Side-chain preferences of a minibinder directed at VapA

The target was virulence associated protein VapA from Gammaproteobacteria, possibly a single domain of it: MASMIFYLKFQVNITDGKTFDGHAGGASSPGGGALFGHVYTDDLDRLYRDTVSFEFQGTPVYLSILYFDSHSKLLGHFQSGAVSTVIGVGGGKGSWH

The starting design was an 89-residue minibinder: KVKIEGYKGDDDEEFFRMFREMYRFFKRRLDNIDDLDPHIRRVILRMWRIKREAMKQPLKMLEEADPEPEDRAFYERFMRMLREYLREL

Predicted complex (target, then binder):
């Protein structure tokens, strides 16, 4: 059996911006690592201020993270097209600092 | 830059609560898809397809696992949850 990880810590640093820290429950292949991509948002100040939760989904060829406010409104999302060590889905809580 | 690392959780109920909340909120957005801004709607619909695909691999891994006796109930509960969610998505 490939190893599975059920508890994940996420850290997302925006260049010249804030850092998101979150923890999630989910199912994922093992691995720590770093990867690069882009955070998309219509309102960066709102993303930084209002994010309380997030979801992730990953396949061998990309990772996506969705950021939500307290009313489950999508505030922004991260997308990477690089090879991902995170394969699976999950979600949890976090915020930008 | 994104850094992701595994950690030891201290509560199986916390794990299932977080996963269930993720699913419930995502499903609610899908059920109300027409209320979303068109740009956000496209993102959510694409993530819906990806989330379905991404759930299948963990389910297969859990089905093929040979867990220790103390972990068997967790694995069985998680498999049931994933099967239910895949049926509804």
């Amino acid at each position: 059996m490939a190893s599975m990880i059920f508890y994940l810590k996420f850290q997302v640093n925006i260049t010249d911006g804030k850092t998101f820290d979150g923890h999630a429950g989910g199912a994922s292949s093992p691995g720590g690592g770093a990867l690069f991509g882009h955070v998309y948002t219509d309102d960066l100040d709102r993303l930084y201020r209002d994010t309380v939760s997030f979801e992730f989904q990953g396949t061998p060829v990309y990772l996506s993270i969705l950021y939500f406010d307290s009313h489950s409104k999508l505030l922004g999302h991260f997308q990477s097209g690089a090879v991902s060590t995170v394969i699976g889905v999950g979600g949890g809580k976090g915020s930008w600092h | 830059k994104v850094k992701i690392e595994g950690y030891k959780g201290d509560d199986d109920e916390e794990f299932f609560r977080m996963f269930r909340e993720m699913y419930r909120f995502f499903k609610r957005r899908l059920d109300n898809i027409d209320d979303l801004d068109p740009h956000i709607r496209r993102v959510i619909l694409r993530m819906w397809r990806i989330k379905r695909e991404a759930m299948k691999q963990p389910l297969k891994m859990l089905e093929e696992a040979d867990p220790e006796p103390e972990d068997r109930a967790f694995y069985e509960r998680f498999m049931r949850m994933l099967r239910e969610y895949l049926r509804e998505l």

The site lay mostly on the target's strands. The binder's short N-terminal strand and adjoining loops formed backbone hydrogen bonds along target Tyr7 to Asn13. Helix 1 crossed a glycine-rich surface around target Gly25, Gly26, Gly90 and Gly91, helix 2 ran from target Leu74 past the polar Glu55, Gln57 and Ser64 towards Met4, and helix 3 met target Phe6. All structures and outcomes described here were computed, and none was measured experimentally. Each mutant was built from, and compared with, the best design up to that point, called the incumbent.

1. The first mutant was D11M+K51R. Binder Asp11, in a loop, made a backbone hydrogen bond to target Tyr7, while Lys51 in helix 2 formed a salt bridge with target Glu55, hydrogen-bonded to Gln57 and touched Val89. The pair was predicted to be damaging. No reliable complex emerged, so neither mutation could be singled out, although arginine, despite keeping the charge, may have fitted the lysine's space poorly.

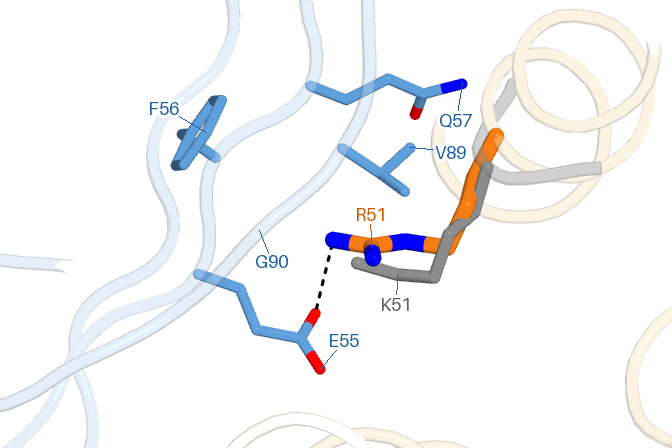
K51R is shown with the old side chain in gray, the new one in orange, and target residues including Glu55, Gln57 and Val89 in blue. Each close-up shows one of several predicted models, with close polar atoms joined by dashes; some don't hold up in repeat predictions, and the text doesn't count them.

2. K51T+E53Q replaced the same lysine, the partner of target Glu55 and Gln57, together with binder Glu53, which had no consistent target contact. This mutant was also predicted to be damaging and could not be placed with confidence. A short, uncharged threonine cannot form the salt bridge, which offered a plausible cause, though E53Q was not examined separately.

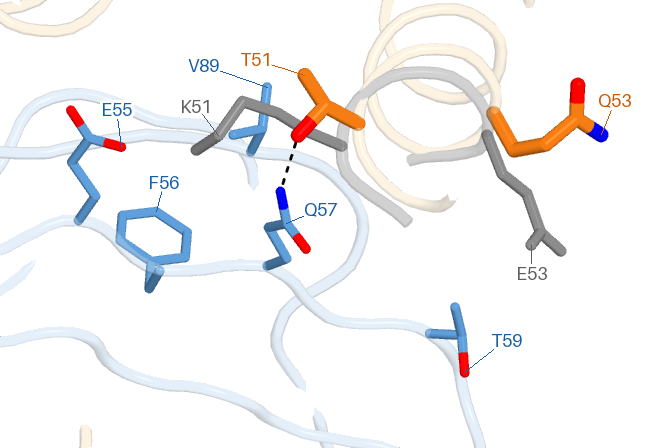
K51T+E53Q is shown beside target Glu55, Gln57, Thr59 and Val89.

3. In I4Q+M18L, the binder's strand residue Ile4 had rested against target Phe10 and Val86 and shared a backbone hydrogen bond with Gly33, while Met18 in helix 1 had touched target Ala24. The predicted effect was damaging, with no dependable binding mode. Placing a polar amide among hydrophobic neighbours may have been costly, as may the branched leucine.

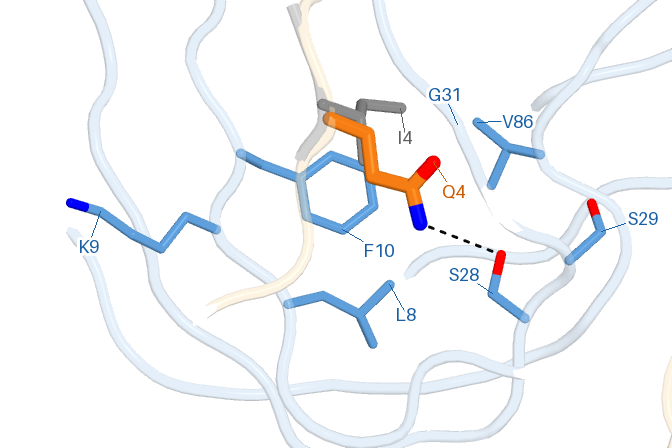
I4Q is shown among target Leu8, Phe10 and Val86.

4. R29L altered a helix 1 arginine that formed a salt bridge with target Glu55, lay against Phe68 and hydrogen-bonded to the backbone of Ser72. It was predicted to be damaging, and the starting design remained the incumbent. The mutant's position on the target was uncertain, suggesting that the arginine's polar contacts helped to locate this version of the binder.

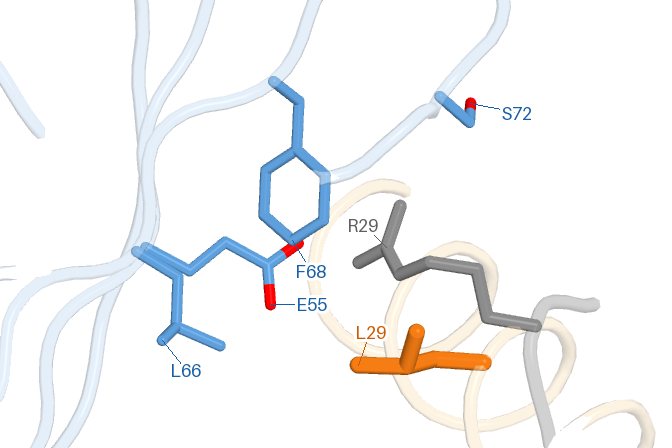
R29L is shown with target Glu55, Leu66, Phe68 and Ser72.

5. I44W+M47F put aromatic rings into helix 2, where Ile44 only grazed target Leu66 and Leu74, and Met47 lay on target Gln57, Ser64 and Leu66. The mutations were predicted to be tolerated, without benefit, and were not kept. Binder Trp44 reached target Phe68, and Phe47 met target Leu66, His77 and Gln79. Losses elsewhere, including the salt bridge from binder Arg29, may have cancelled these gains.

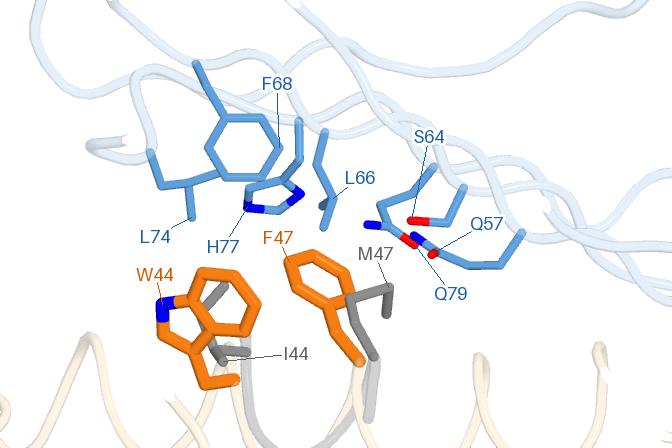
I44W+M47F is shown against target Leu66, Phe68, His77 and Gln79.

6. M47N exchanged that methionine, lying over target Gln57, Ser64 and Leu66, for a shorter amide. Predicted to be advantageous, this mutant became the incumbent. Binder Asn47 hydrogen-bonded to target Gln57 and Ser64 while still touching Leu66. The gain belonged to this mutation alone, and probably arose because asparagine satisfied polar groups that methionine had merely covered.

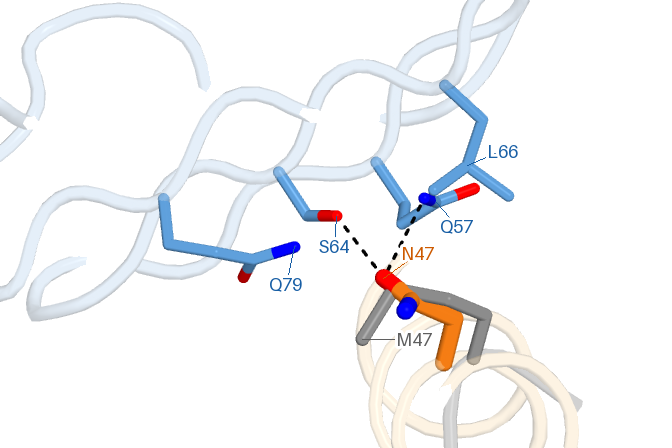
M47N is shown with target Gln57, Ser64, Leu66 and Gln79.

7. Q57R changed the binder's own Gln57, a helix 2 residue in contact with target Ile87. The predicted effect was neutral, and the incumbent stood. Arginine kept that contact, while binder Pro58 and Met61 lost theirs with target Gly88 and Ser29, respectively. The added charge apparently found no partner.

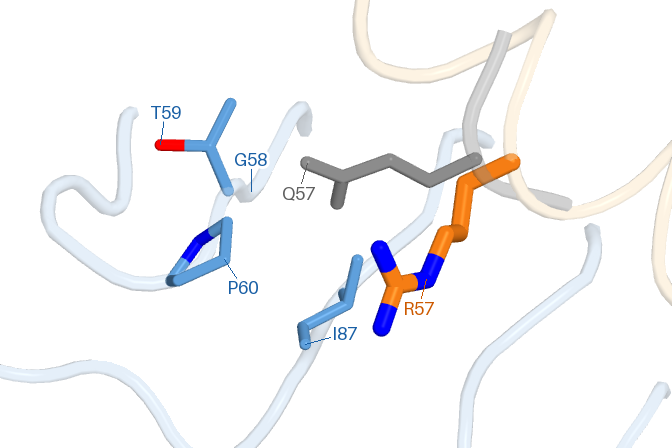
Q57R is shown near target Thr59, Pro60 and Ile87.

8. K3R+V43A involved binder Lys3, whose backbone paired with that of target Gln11, and Val43 in helix 2, which sat against target Leu74 and His77. The combination was predicted to be damaging and gave no trustworthy complex. Because arginine can make the same backbone bonds as lysine, lost valine packing seemed the likelier cause, although this was not isolated.

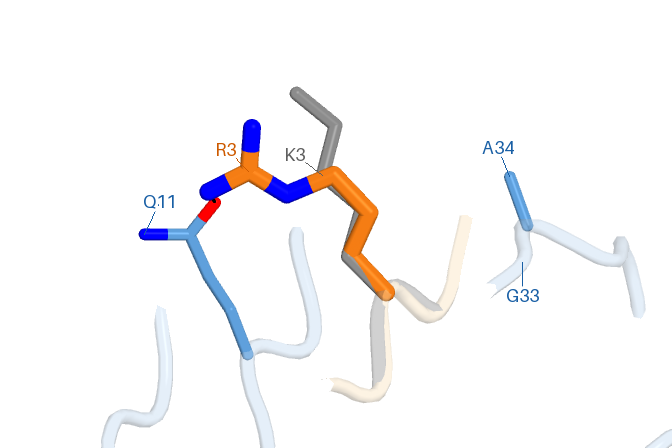
K3R is shown beside target Gln11, Gly33 and Ala34.

9. K1G+Y7I changed the loops flanking the binder's strand. Lys1 had a backbone hydrogen bond with target Asn13 and touched Phe36, while binder Tyr7 paired with the backbone of target Tyr7 and contacted that residue, Leu8, Lys9 and His23. The mutant was predicted to be advantageous, and both mutations were carried forward. The backbone bonds survived, Gly1 gave up target Phe36, and contact with target Lys9 passed from binder position 7 to Glu5. These contacts did not clearly explain the improvement.

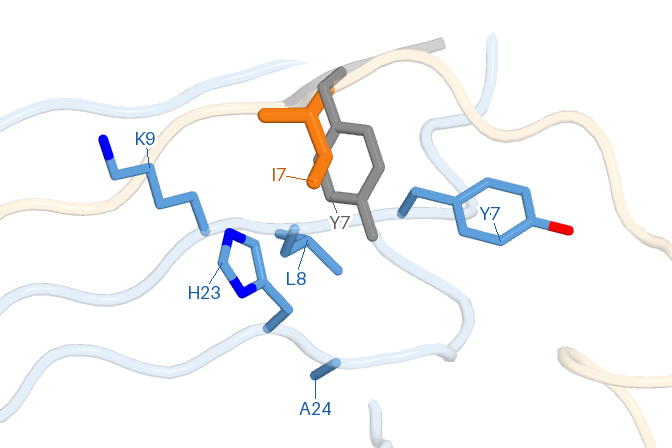
Y7I is shown with target Tyr7, Leu8, Lys9 and His23.

10. F25R replaced a helix 1 phenylalanine that leaned on target Ser72. It was predicted to be tolerated, leaving the incumbent unchanged. The arginine only brushed target Ser53, Glu55 and Ser72, so neither side chain appeared to contribute much in this setting.

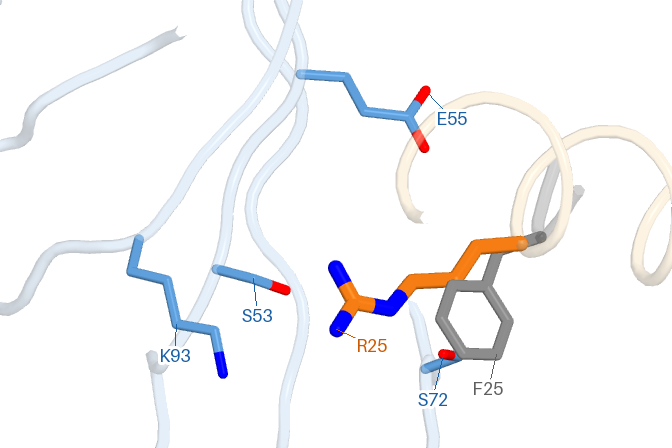
F25R is shown near target Ser53, Glu55 and Ser72.

11. In V2A+F19Y, binder Val2 had contacted target Val12 and Phe78 and paired with the backbone of Leu35, while Phe19 in helix 1 had covered target Gly26, Val89 and Gly90. A damaging effect was predicted. Ala2 no longer reached target Val12, and Tyr19 gained a hydrogen bond to the backbone of target Val89 but left Gly90. Binder Asn47 also lost its bond to target Ser64. The new hydrogen bond apparently failed to repay these losses.

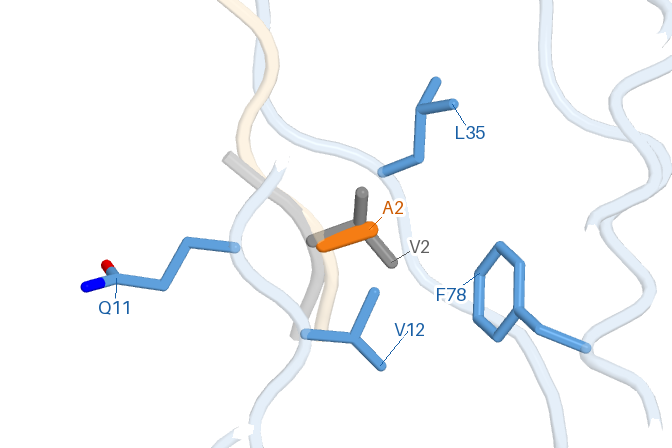
V2A is shown among target Val12, Leu35 and Phe78.

12. R29L was next made in the incumbent carrying K1G+Y7I+M47N, where Arg29 still engaged target Glu55, Phe68 and the backbone of Ser72. Here it was predicted to be severely damaging, and no credible arrangement of the complex resulted. This background, too, seemed to depend on polar contacts that leucine could not supply.

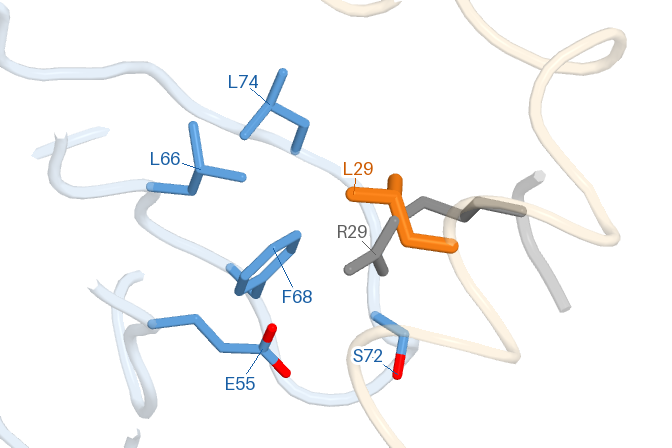
R29L is shown beside target Glu55, Phe68, Ser72 and Leu74.

13. I40D+P58V altered distant parts of helix 2, where Ile40 touched target Leu74 and Pro58 lay on target Ala27 and Gly88. The pair was predicted to be advantageous and was adopted. Asp40 formed a salt bridge with target Lys73 while retaining Leu74, and Val58 stayed against target Gly88. Some contacts elsewhere lapsed, including the backbone bond between binder Ile4 and target Gly33. The charge pairing, the removal of a proline from a helix, or both could have accounted for the gain.

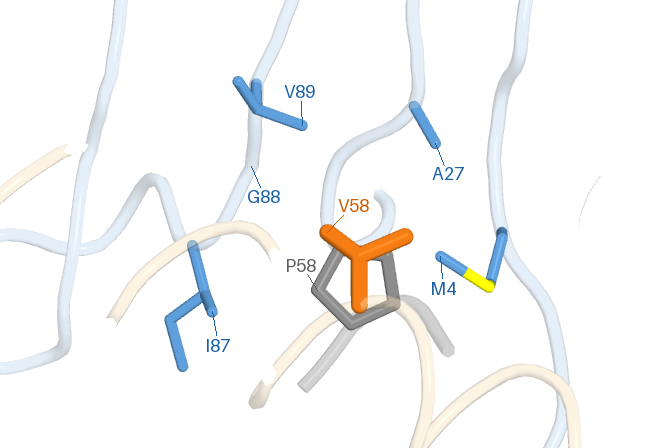
P58V is shown with target Met4, Ala27, Ile87 and Gly88.

14. R29L+L62A combined the helix 1 mutation with a truncation in helix 2. Binder Arg29 now contacted target Glu55 and Phe68 but lacked its hydrogen bond to Ser72, and Leu62 rested on target Met4 and Phe6. This mutant was predicted to be advantageous and replaced the incumbent. Leu29 kept target Phe68, whereas Ala62 scarcely reached target Met4. New contacts included binder Met22 with target Val89 and binder Phe25 with target Phe68. The arginine may have become dispensable after I40D+P58V, or L62A may have let the helices settle differently; no mutant separated these explanations.

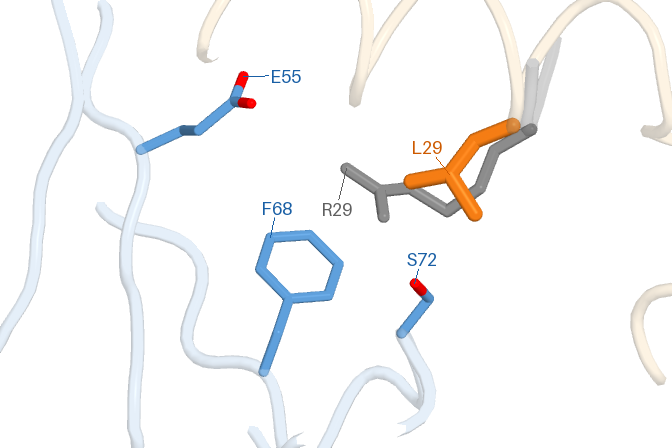
R29L is shown against target Glu55, Phe68 and Ser72.

15. E5W+K51I changed binder Glu5, which paired with the backbone of target Lys9, and Lys51, which still engaged target Glu55, Gln57 and Val89. The predicted result was strongly damaging. Trp5 kept the backbone bond and added packing against target Lys9 and Gln11. Ile51 touched target Gln57 and Val89 but made neither the salt bridge nor the hydrogen bond, and binder Asn47 also lost its bond to target Gln57. Disruption of this polar network was the likeliest cause, in keeping with the other Lys51 mutants.

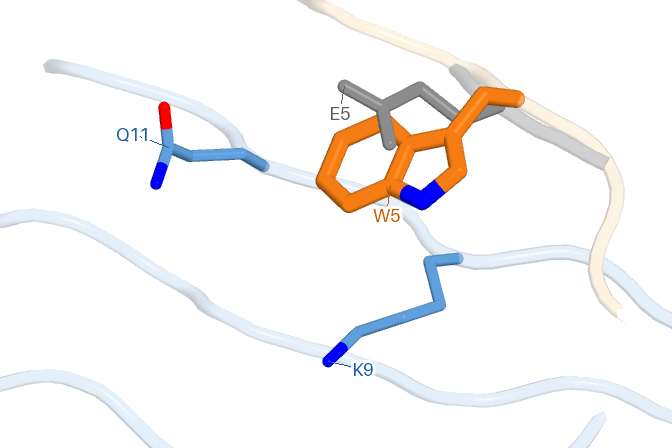
E5W is shown beside target Lys9 and Gln11.

16. F26V+E53M replaced Phe26 in helix 1, which lay against target Glu55 and Leu66, and Glu53 in helix 2, which by now touched target Thr59. It was predicted to be damaging. Met53 preserved that contact, but Val26 barely reached target Glu55. Despite some gains nearby, binder Met22 lost target Glu55 and Val89, and Asn47 lost its bond to target Gln57. The large ring had probably supported the surrounding packing.

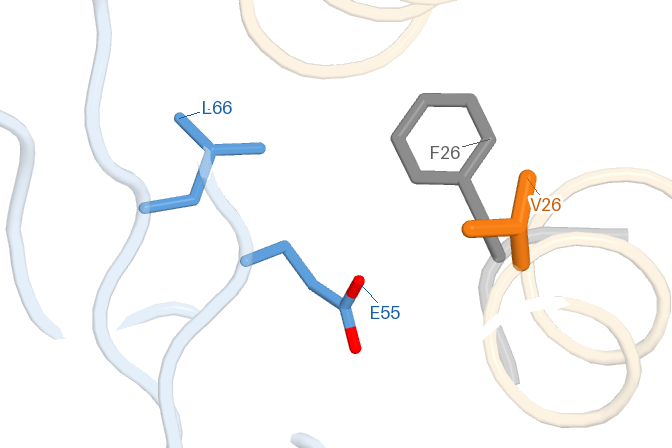
F26V is shown with target Glu55 and Leu66.

17. V2N+I7Y+F25R changed binder Val2, then against target Val12, Leu35 and Phe78; Ile7, against target Tyr7 and Leu8; and Phe25, against target Phe68 and Ser72. Together the mutations were predicted to be advantageous, and all were retained. Asn2 left target Phe78 but added hydrogen bonds to the backbones of Asn13 and Leu35, and the restored tyrosine regained target Lys9 and His23. Arg25 kept the phenylalanine's contacts and formed a salt bridge with target Glu55, perhaps because binder Arg29 no longer competed for it. Credit could not be assigned to any one mutation.

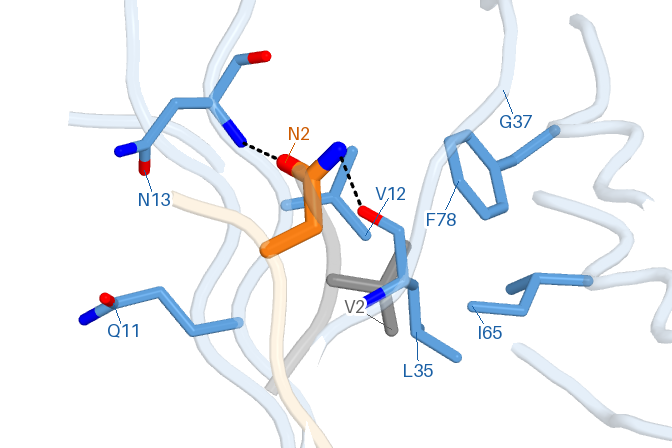
V2N is shown among target Val12, Asn13, Leu35 and Phe78.

This last mutant was the best design overall, with the sequence: GNKIEGYKGDDDEEFFRMFREMYRRFKRLLDNIDDLDPHDRRVILRNWRIKREAMKQVLKMAEEADPEPEDRAFYERFMRMLREYLREL

It differed from the start by K1G+V2N+F25R+R29L+I40D+M47N+P58V+L62A. These mutations were collectively predicted to be highly advantageous, and the interface was modelled with confidence.

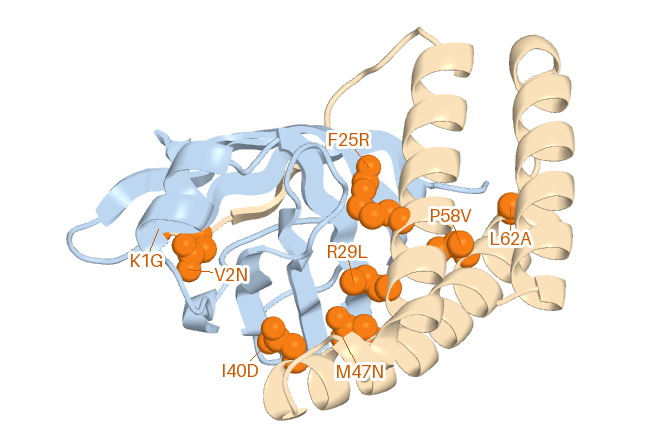
The final complex is shown with the target in pale blue, the binder in pale orange, and side chains that differ from the start as orange spheres.

Taken together, the predictions favoured a binder that met the polar centre of the site with polar side chains. The clearest case was asparagine at binder position 47, hydrogen-bonding to target Gln57 and Ser64. Lysine was favoured at position 51, linking target Glu55 and Gln57, although its replacements were always accompanied by another mutation. Every incumbent also offered target Glu55 an arginine from helix 1, at position 29 or 25, except the one produced by R29L+L62A. Aspartate at binder position 40, near target Lys73 and His77, valine at 58 and alanine at 62 were favoured only as parts of combinations.

Around that centre, the predictions favoured an intact backbone pairing along the binder's strand, with hydrophobic Ile4 and either valine or hydrogen-bonding asparagine at position 2. The best design kept binder Phe15, Met18, Phe19 and Met22 over the target's glycine-rich surface, Phe26 beside target Glu55 and Leu66, and the aromatic residues of helix 3 on target Phe6, though several of these were never varied. The predictions disfavoured combinations that replaced binder Lys51, made Ile4 polar, or shrank Val2, Phe26 or Val43, as well as R29L alone while the arginine still bonded to target Ser72. Extra aromatic bulk at binder positions 44 and 47 and an unpartnered charge at 57 offered no predicted advantage.